Antibody variants against the acyl carrier protein AcpXL

The target is bacterial AcpXL, whose residues appear without a prefix: MPQPASAQIEEGVIDVLKNVSRRPIEPMLQSDLVADLGFDSLQVLEVIAELEDRFDISIPLNDVPATRTVAQVVAQVAALVEGRSSA

The starting antibody Fv has heavy (H:) and light (L:) chains, each numbered sequentially: VH: QVQLVQSGAEVKKPGASVKVSCKASGYTFTSKRIHWVRQAPGQGLEWMGWIWPRRGNTNYAQKVQGRVTMTADTSTSTAYMDLRSLRSDDTAVYYCARRLGGFALGVWGQGTTVTVSS VL: DIVMTQTPLSLSVTPGQPASISCKSSQSLMFSDDNSLLYWYLQKPGQPPQLLIYEASNRASGVPDRFSGSGSGTDFTLKISRVEAEDVGIYYCMQTFQEPWTFGQGTKVEIK

All structures and outcomes here are computed predictions, not measurements, and real binding may differ.

Problem: L:Phe97 in CDR-L3 rests against the target's Leu61. If we change L:Phe97 to Leu, does predicted binding go down?

Solution: No, it goes up, and the edit is carried forward. Leucine only grazes Leu61 and Asn62, while H:Arg99 and L:Asn35 gain hydrogen bonds to the target backbone. A smaller side chain may let the interface settle better.

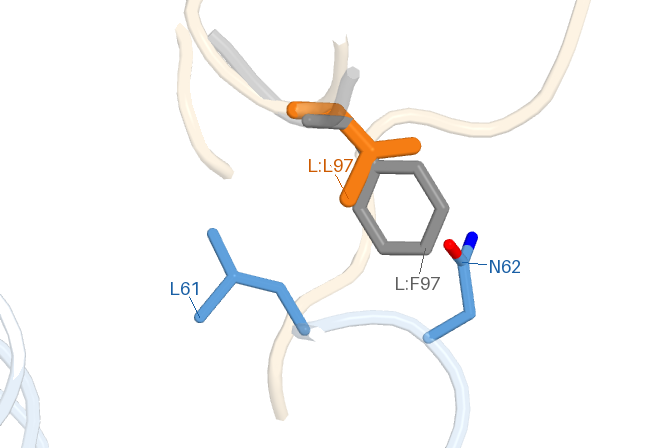
L:Phe97 to Leu beside Leu61 and Asn62, with the old side chain gray, the new one orange and target residues blue. These views use one predicted model apiece and draw its polar contacts as dashes; the text follows the consensus of the predictions, so the two can differ.

Problem: L:Asn35 in CDR-L1 hydrogen-bonds to the backbone of Ser41. Does L:Asn35 to Val weaken or strengthen the modelled grip?

Solution: Neither, so the best design so far stands. Valine lies against Ser41 and Leu42, and L:Ser32 bonds to Ser41, though L:Asn58 leaves Leu42. Gains and losses probably cancel.

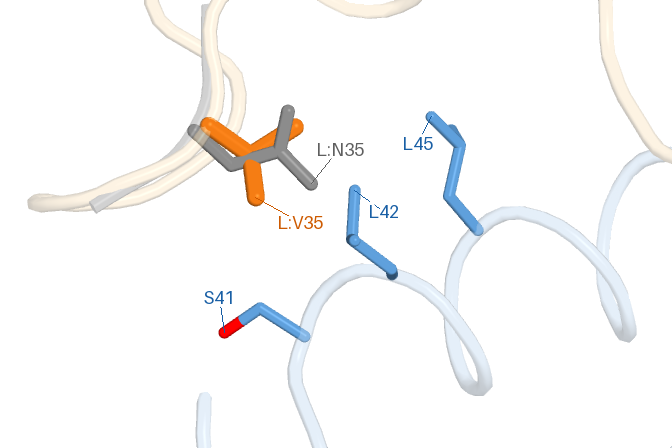
L:Asn35 to Val with Ser41, Leu42 and Leu45.

Problem: H:Arg99 in CDR-H3 forms salt bridges with Glu52 and Asp53, touches Ala49 and bonds to its backbone. Is H:Arg99 to Tyr a predicted gain in affinity?

Solution: No, predicted affinity falls sharply, and arginine stays. No reliable binding pose emerges, probably because neutral tyrosine cannot replace the charge pairing with this acidic helix.

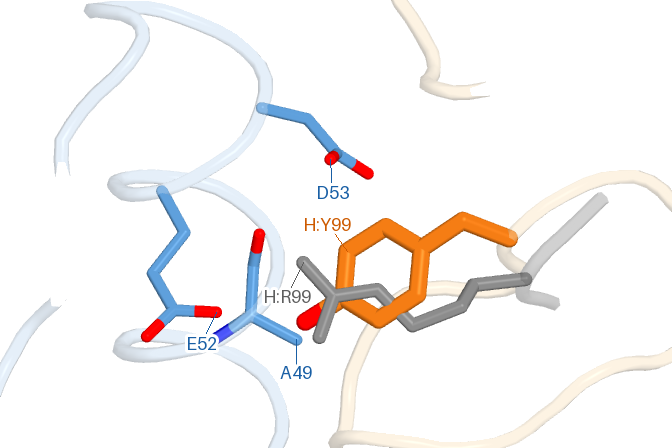
H:Arg99 to Tyr, overlaid on the earlier pose with Ala49, Glu52 and Asp53.

Problem: H:Arg33 in CDR-H1 reaches a target loop, forming a salt bridge with Asp56 and a hydrogen bond to the Ile57 backbone. Tighter or looser binding after H:Arg33 to Tyr?

Solution: Far looser, by prediction, so the edit is dropped. The antibody cannot be placed with confidence, suggesting that arginine anchors it here.

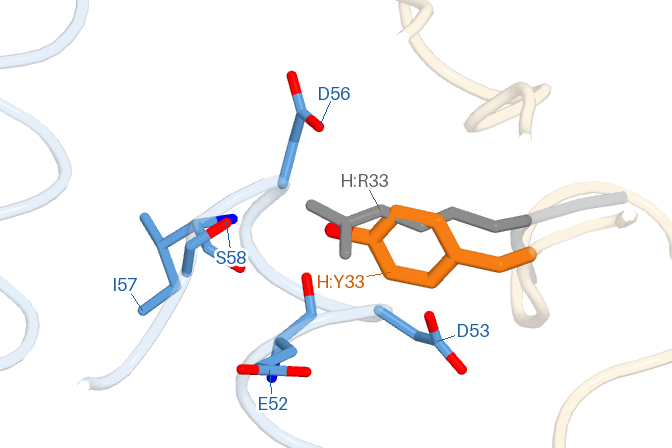
H:Arg33 to Tyr, overlaid on the earlier pose with Glu52, Asp53, Asp56 and Ile57.

Problem: H:Gly102 in CDR-H3 just brushes Glu46 and Ala49. What is the call on H:Gly102 to Tyr: keep, cut or indifferent?

Solution: Cut; computed binding worsens. Tyrosine finds no stable partner. H:Arg55 gains contact with Asp56, but H:Arg33 and L:Asn35 lose bonds to the target backbone and L:Asn58 leaves Leu42. The ring may crowd the helix.

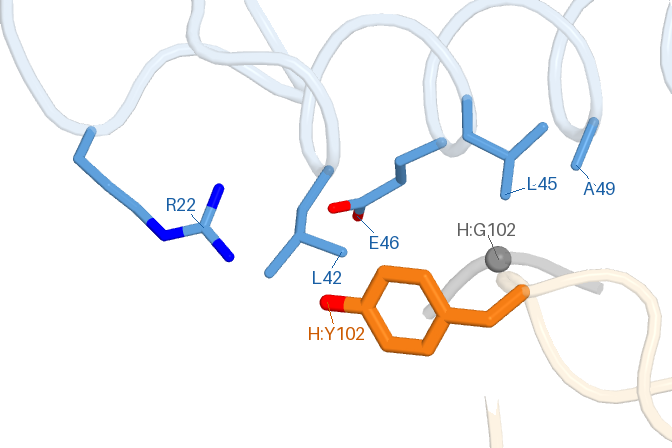
H:Gly102 to Tyr with Leu45, Glu46 and Ala49.

Problem: H:Arg33 still holds Asp56 and the Ile57 backbone. If we change H:Arg33 to Glu, does predicted binding go down?

Solution: Yes, steeply, and arginine is retained. There is no dependable pose, plausibly because glutamate puts a negative charge against an acidic patch.

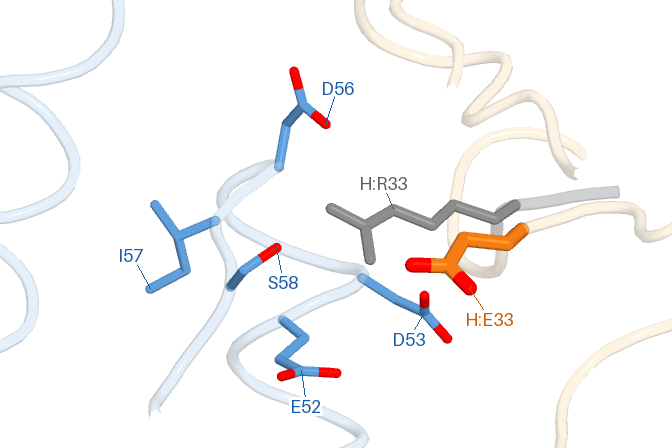
H:Arg33 to Glu, overlaid on the earlier pose with Glu52, Asp53, Asp56 and Ile57.

Problem: H:Arg54 in CDR-H2 hydrogen-bonds to the backbone of the target's own Arg54. Does H:Arg54 to Tyr weaken or strengthen the modelled grip?

Solution: It weakens it, and the edit is set aside. Tyrosine makes no lasting contact, H:Arg99 trades Glu52 for Glu46 and Glu50, and the H:Gly102 backbone bonds to Glu46. Losing the original bond may let the interface shift.

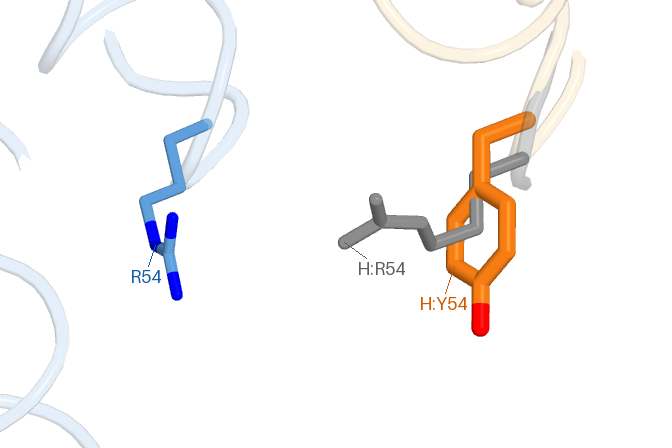
H:Arg54 to Tyr with the target's Arg54.

Problem: H:Arg55 in CDR-H2 forms a salt bridge with Asp56 and lies near Arg84. Is H:Arg55 to Ser a predicted gain in affinity?

Solution: Yes, and this becomes the best design so far. Serine hydrogen-bonds to Asp56, although L:Asn35 loses its bond to the Ser41 backbone. The likely benefit is holding Asp56 without repelling the positive Arg84.

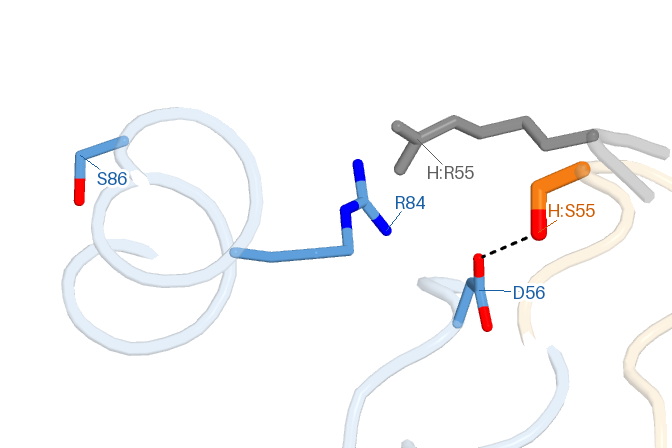
H:Arg55 to Ser with Asp56, Arg84 and Ser86.

Problem: H:Ser31 in CDR-H1 scarcely reaches Asp53. Tighter or looser binding after H:Ser31 to Tyr?

Solution: Looser in the prediction, so serine stays. Tyrosine is equally peripheral, and L:Asn35 regains its bond to the Ser41 backbone. These contacts do not explain the decline.

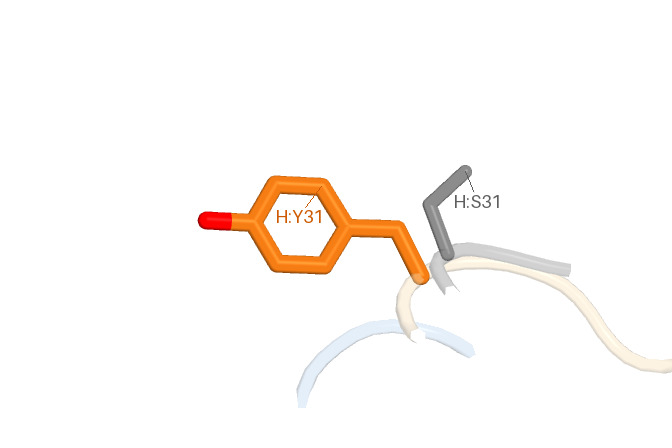
H:Ser31 to Tyr, with no target residue close enough to draw.

Problem: With H:Ser55 in place, H:Arg99 still engages Ala49, Glu52 and Asp53. What is the call on H:Arg99 to Tyr now: keep, cut or indifferent?

Solution: Cut; predicted binding is again far worse, with no trustworthy pose. The salt bridges appear just as necessary in this background.

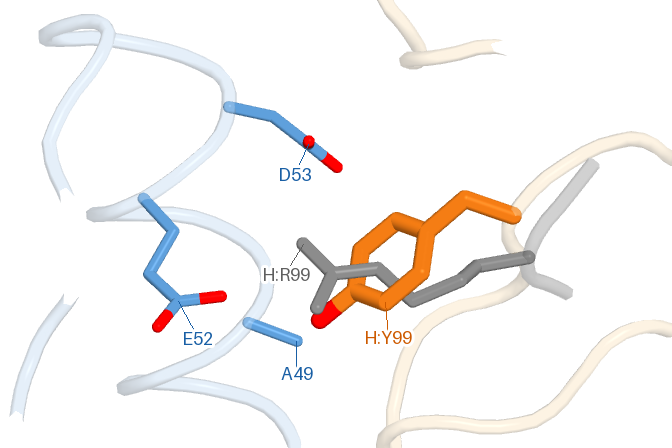
H:Arg99 to Tyr, overlaid on the earlier pose with Ala49, Glu52 and Asp53.

Problem: L:Leu97 now sits against Leu61. If we change L:Leu97 to Asp, does predicted binding go down?

Solution: Yes, it drops, and leucine remains. Aspartate only skims Leu61 and Asn62, while a salt bridge to Asp53 passes from H:Lys32 to H:Arg33. A charge is probably costly beside the nonpolar Leu61.

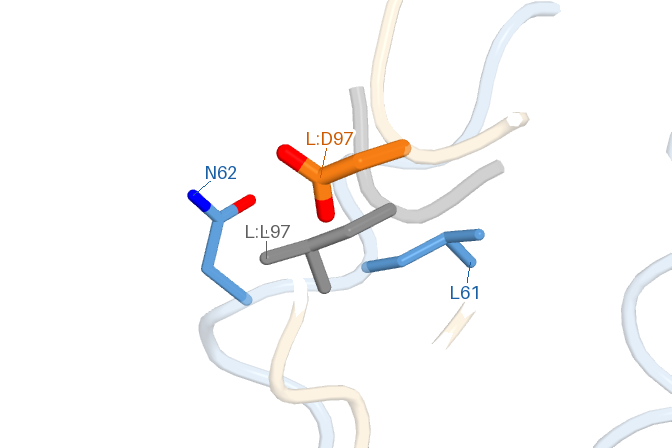
L:Leu97 to Asp with Leu61 and Asn62.

Problem: H:Ser31 has only glancing contact with Asp53. Does H:Ser31 to Asn weaken or strengthen the modelled grip?

Solution: Neither, and the edit is not adopted. L:Leu97 slips off Leu61, and asparagine hardly reaches Asp53, probably sitting too far out to contribute.

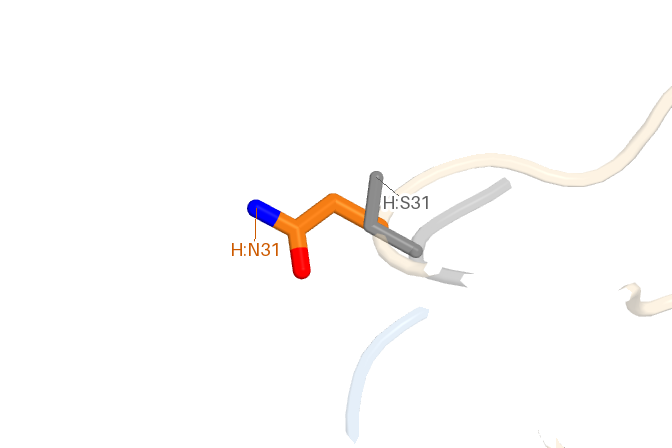
H:Ser31 to Asn, with no target residue close enough to draw.

Problem: L:Asn35 now touches Ser41 and hydrogen-bonds to it. Is L:Asn35 to Arg a predicted gain in affinity?

Solution: No, predicted affinity falls, so asparagine stays. Arginine preserves both interactions, but L:Glu55 loses Leu42. Since valine is tolerated, arginine's length or charge may be the trouble.

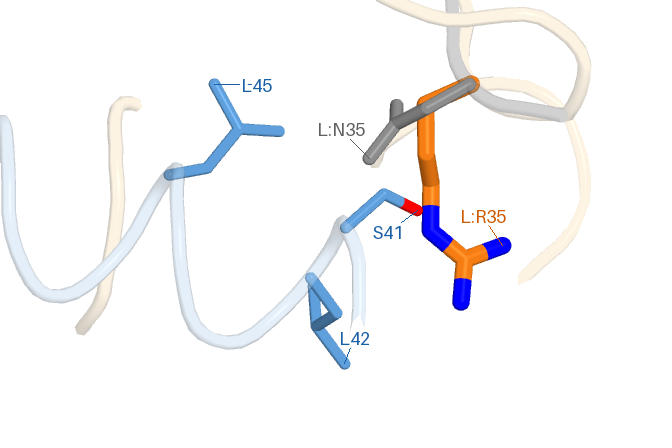
L:Asn35 to Arg with Ser41, Leu42 and Leu45.

Problem: H:Trp52 in CDR-H2 lies against Asp53 and Asp56. Tighter or looser binding after H:Trp52 to Asn?

Solution: Tighter, as computed, making this the best design so far. Asparagine stays against Asp56 and hydrogen-bonds to it and to the Asp53 backbone. H:Arg33 takes over the Asp53 salt bridge from H:Lys32 and adds a backbone hydrogen bond there. A compact amide seems to suit this polar surface better than a large ring.

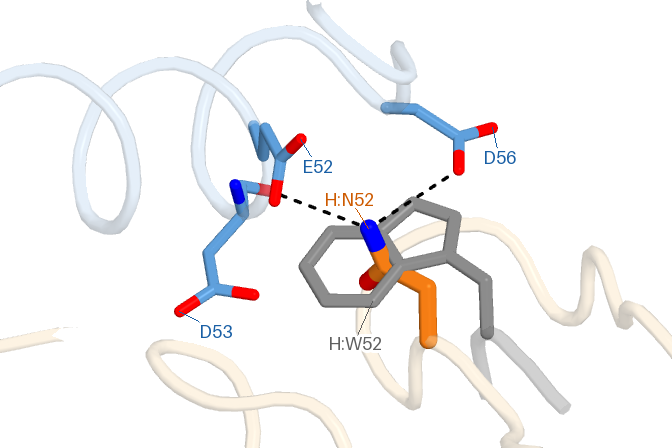
H:Trp52 to Asn with Glu52, Asp53 and Asp56.

Problem: H:Arg33 now forms salt bridges with Glu52 and Asp53, plus backbone hydrogen bonds with Asp53 and Ile57. What is the call on H:Arg33 to Lys: keep, cut or indifferent?

Solution: Cut; expected binding worsens. Lysine retains only the Glu52 bridge, and H:Arg99 exchanges its bonds to Ala49 and Glu52 for bridges to Glu46 and Glu50. Charge alone seems insufficient: arginine's broad guanidinium group can serve several partners at once.

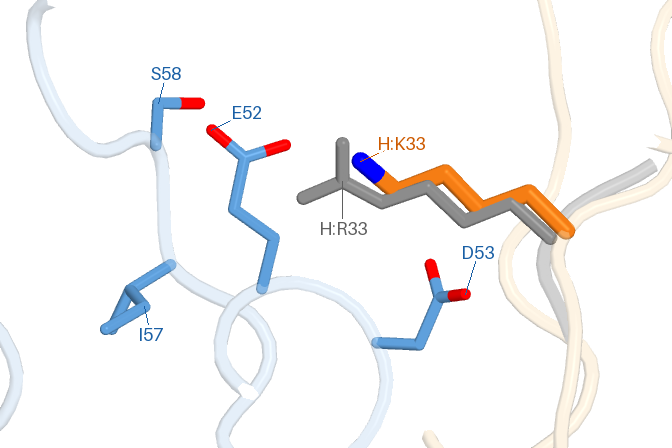
H:Arg33 to Lys with Glu52, Asp53, Ile57 and Ser58.

Problem: H:Ser31 remains at the fringe of Asp53. If we change H:Ser31 to Arg, does predicted binding go down?

Solution: No, it holds steady, and serine is kept. Arginine merely brushes Asp53, while H:Arg33 loses its backbone bond there. Without a salt bridge, the extra charge apparently adds little.

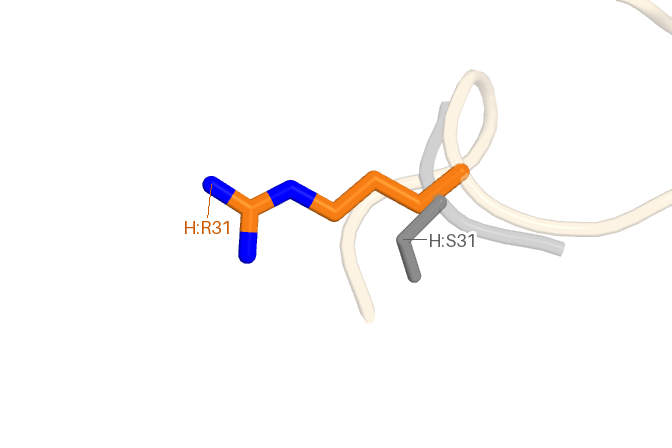
H:Ser31 to Arg, with no target residue close enough to draw.

Problem: H:Asn52 hydrogen-bonds to Asp56 and the Asp53 backbone. Does H:Asn52 to Gly weaken or strengthen the modelled grip?

Solution: It weakens it, so asparagine remains. Glycine loses both bonds and barely meets Asp56, and L:Tyr54 leaves Leu42. Asparagine's advantage therefore probably involves its hydrogen bonds as well as its modest size.

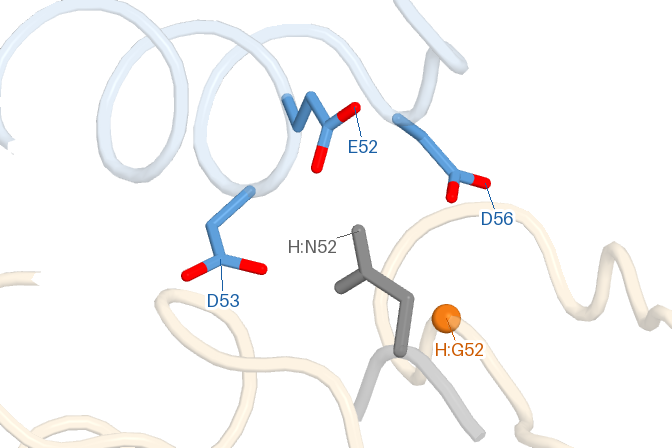
H:Asn52 to Gly with Glu52, Asp53 and Asp56.

Problem: L:Asn58 in CDR-L2 leans on Leu42. Is L:Asn58 to Tyr a predicted gain in affinity?

Solution: No, predicted affinity is about the same, and the edit is left out. Tyrosine also meets only Leu42, so the larger ring seems to offer nothing extra.

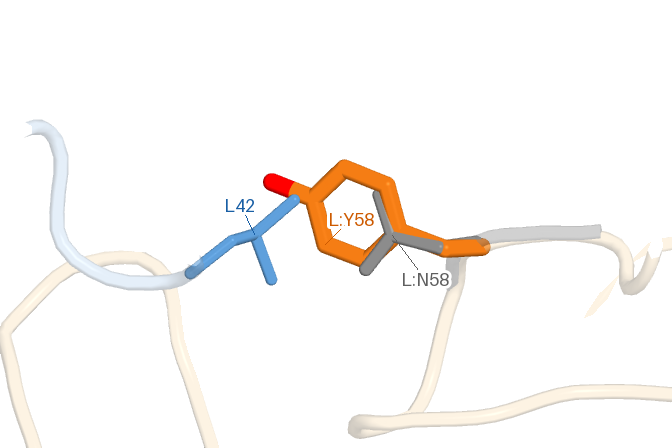
L:Asn58 to Tyr with Leu42.

The best design overall combines L:Phe97 to Leu, H:Arg55 to Ser and H:Trp52 to Asn. It has a confidently modelled interface and is predicted to bind far better than the start.

Its sequence is: VH: QVQLVQSGAEVKKPGASVKVSCKASGYTFTSKRIHWVRQAPGQGLEWMGWINPRSGNTNYAQKVQGRVTMTADTSTSTAYMDLRSLRSDDTAVYYCARRLGGFALGVWGQGTTVTVSS VL: DIVMTQTPLSLSVTPGQPASISCKSSQSLMFSDDNSLLYWYLQKPGQPPQLLIYEASNRASGVPDRFSGSGSGTDFTLKISRVEAEDVGIYYCMQTLQEPWTFGQGTKVEIK

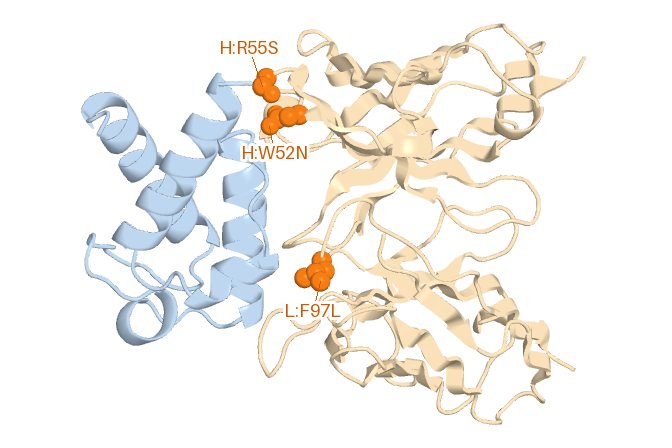
The final complex, with the target pale blue, the binder pale orange and side chains that differ from the start as orange spheres.

The predictions favor H:Arg33 and H:Arg99 as anchors on the acidic helix residues Glu52 and Asp53, with H:Lys32 pairing with Glu50. Around Asp56 they favor compact hydrogen-bonding side chains: H:Asn52, H:Ser55 and the unedited H:Asn57. The nonpolar patch around Leu45, Ile48 and Leu61 is covered by H:Phe103, L:Phe31 and L:Leu37, none of them varied here, with the medium-sized L:Leu97 preferred at its edge.

The predictions argue against replacing either anchor, even with lysine at H:33. They also disfavor arginine at H:55 or L:35, aspartate at L:97, glycine or tryptophan at H:52, and tyrosine at H:31, H:54 or H:102.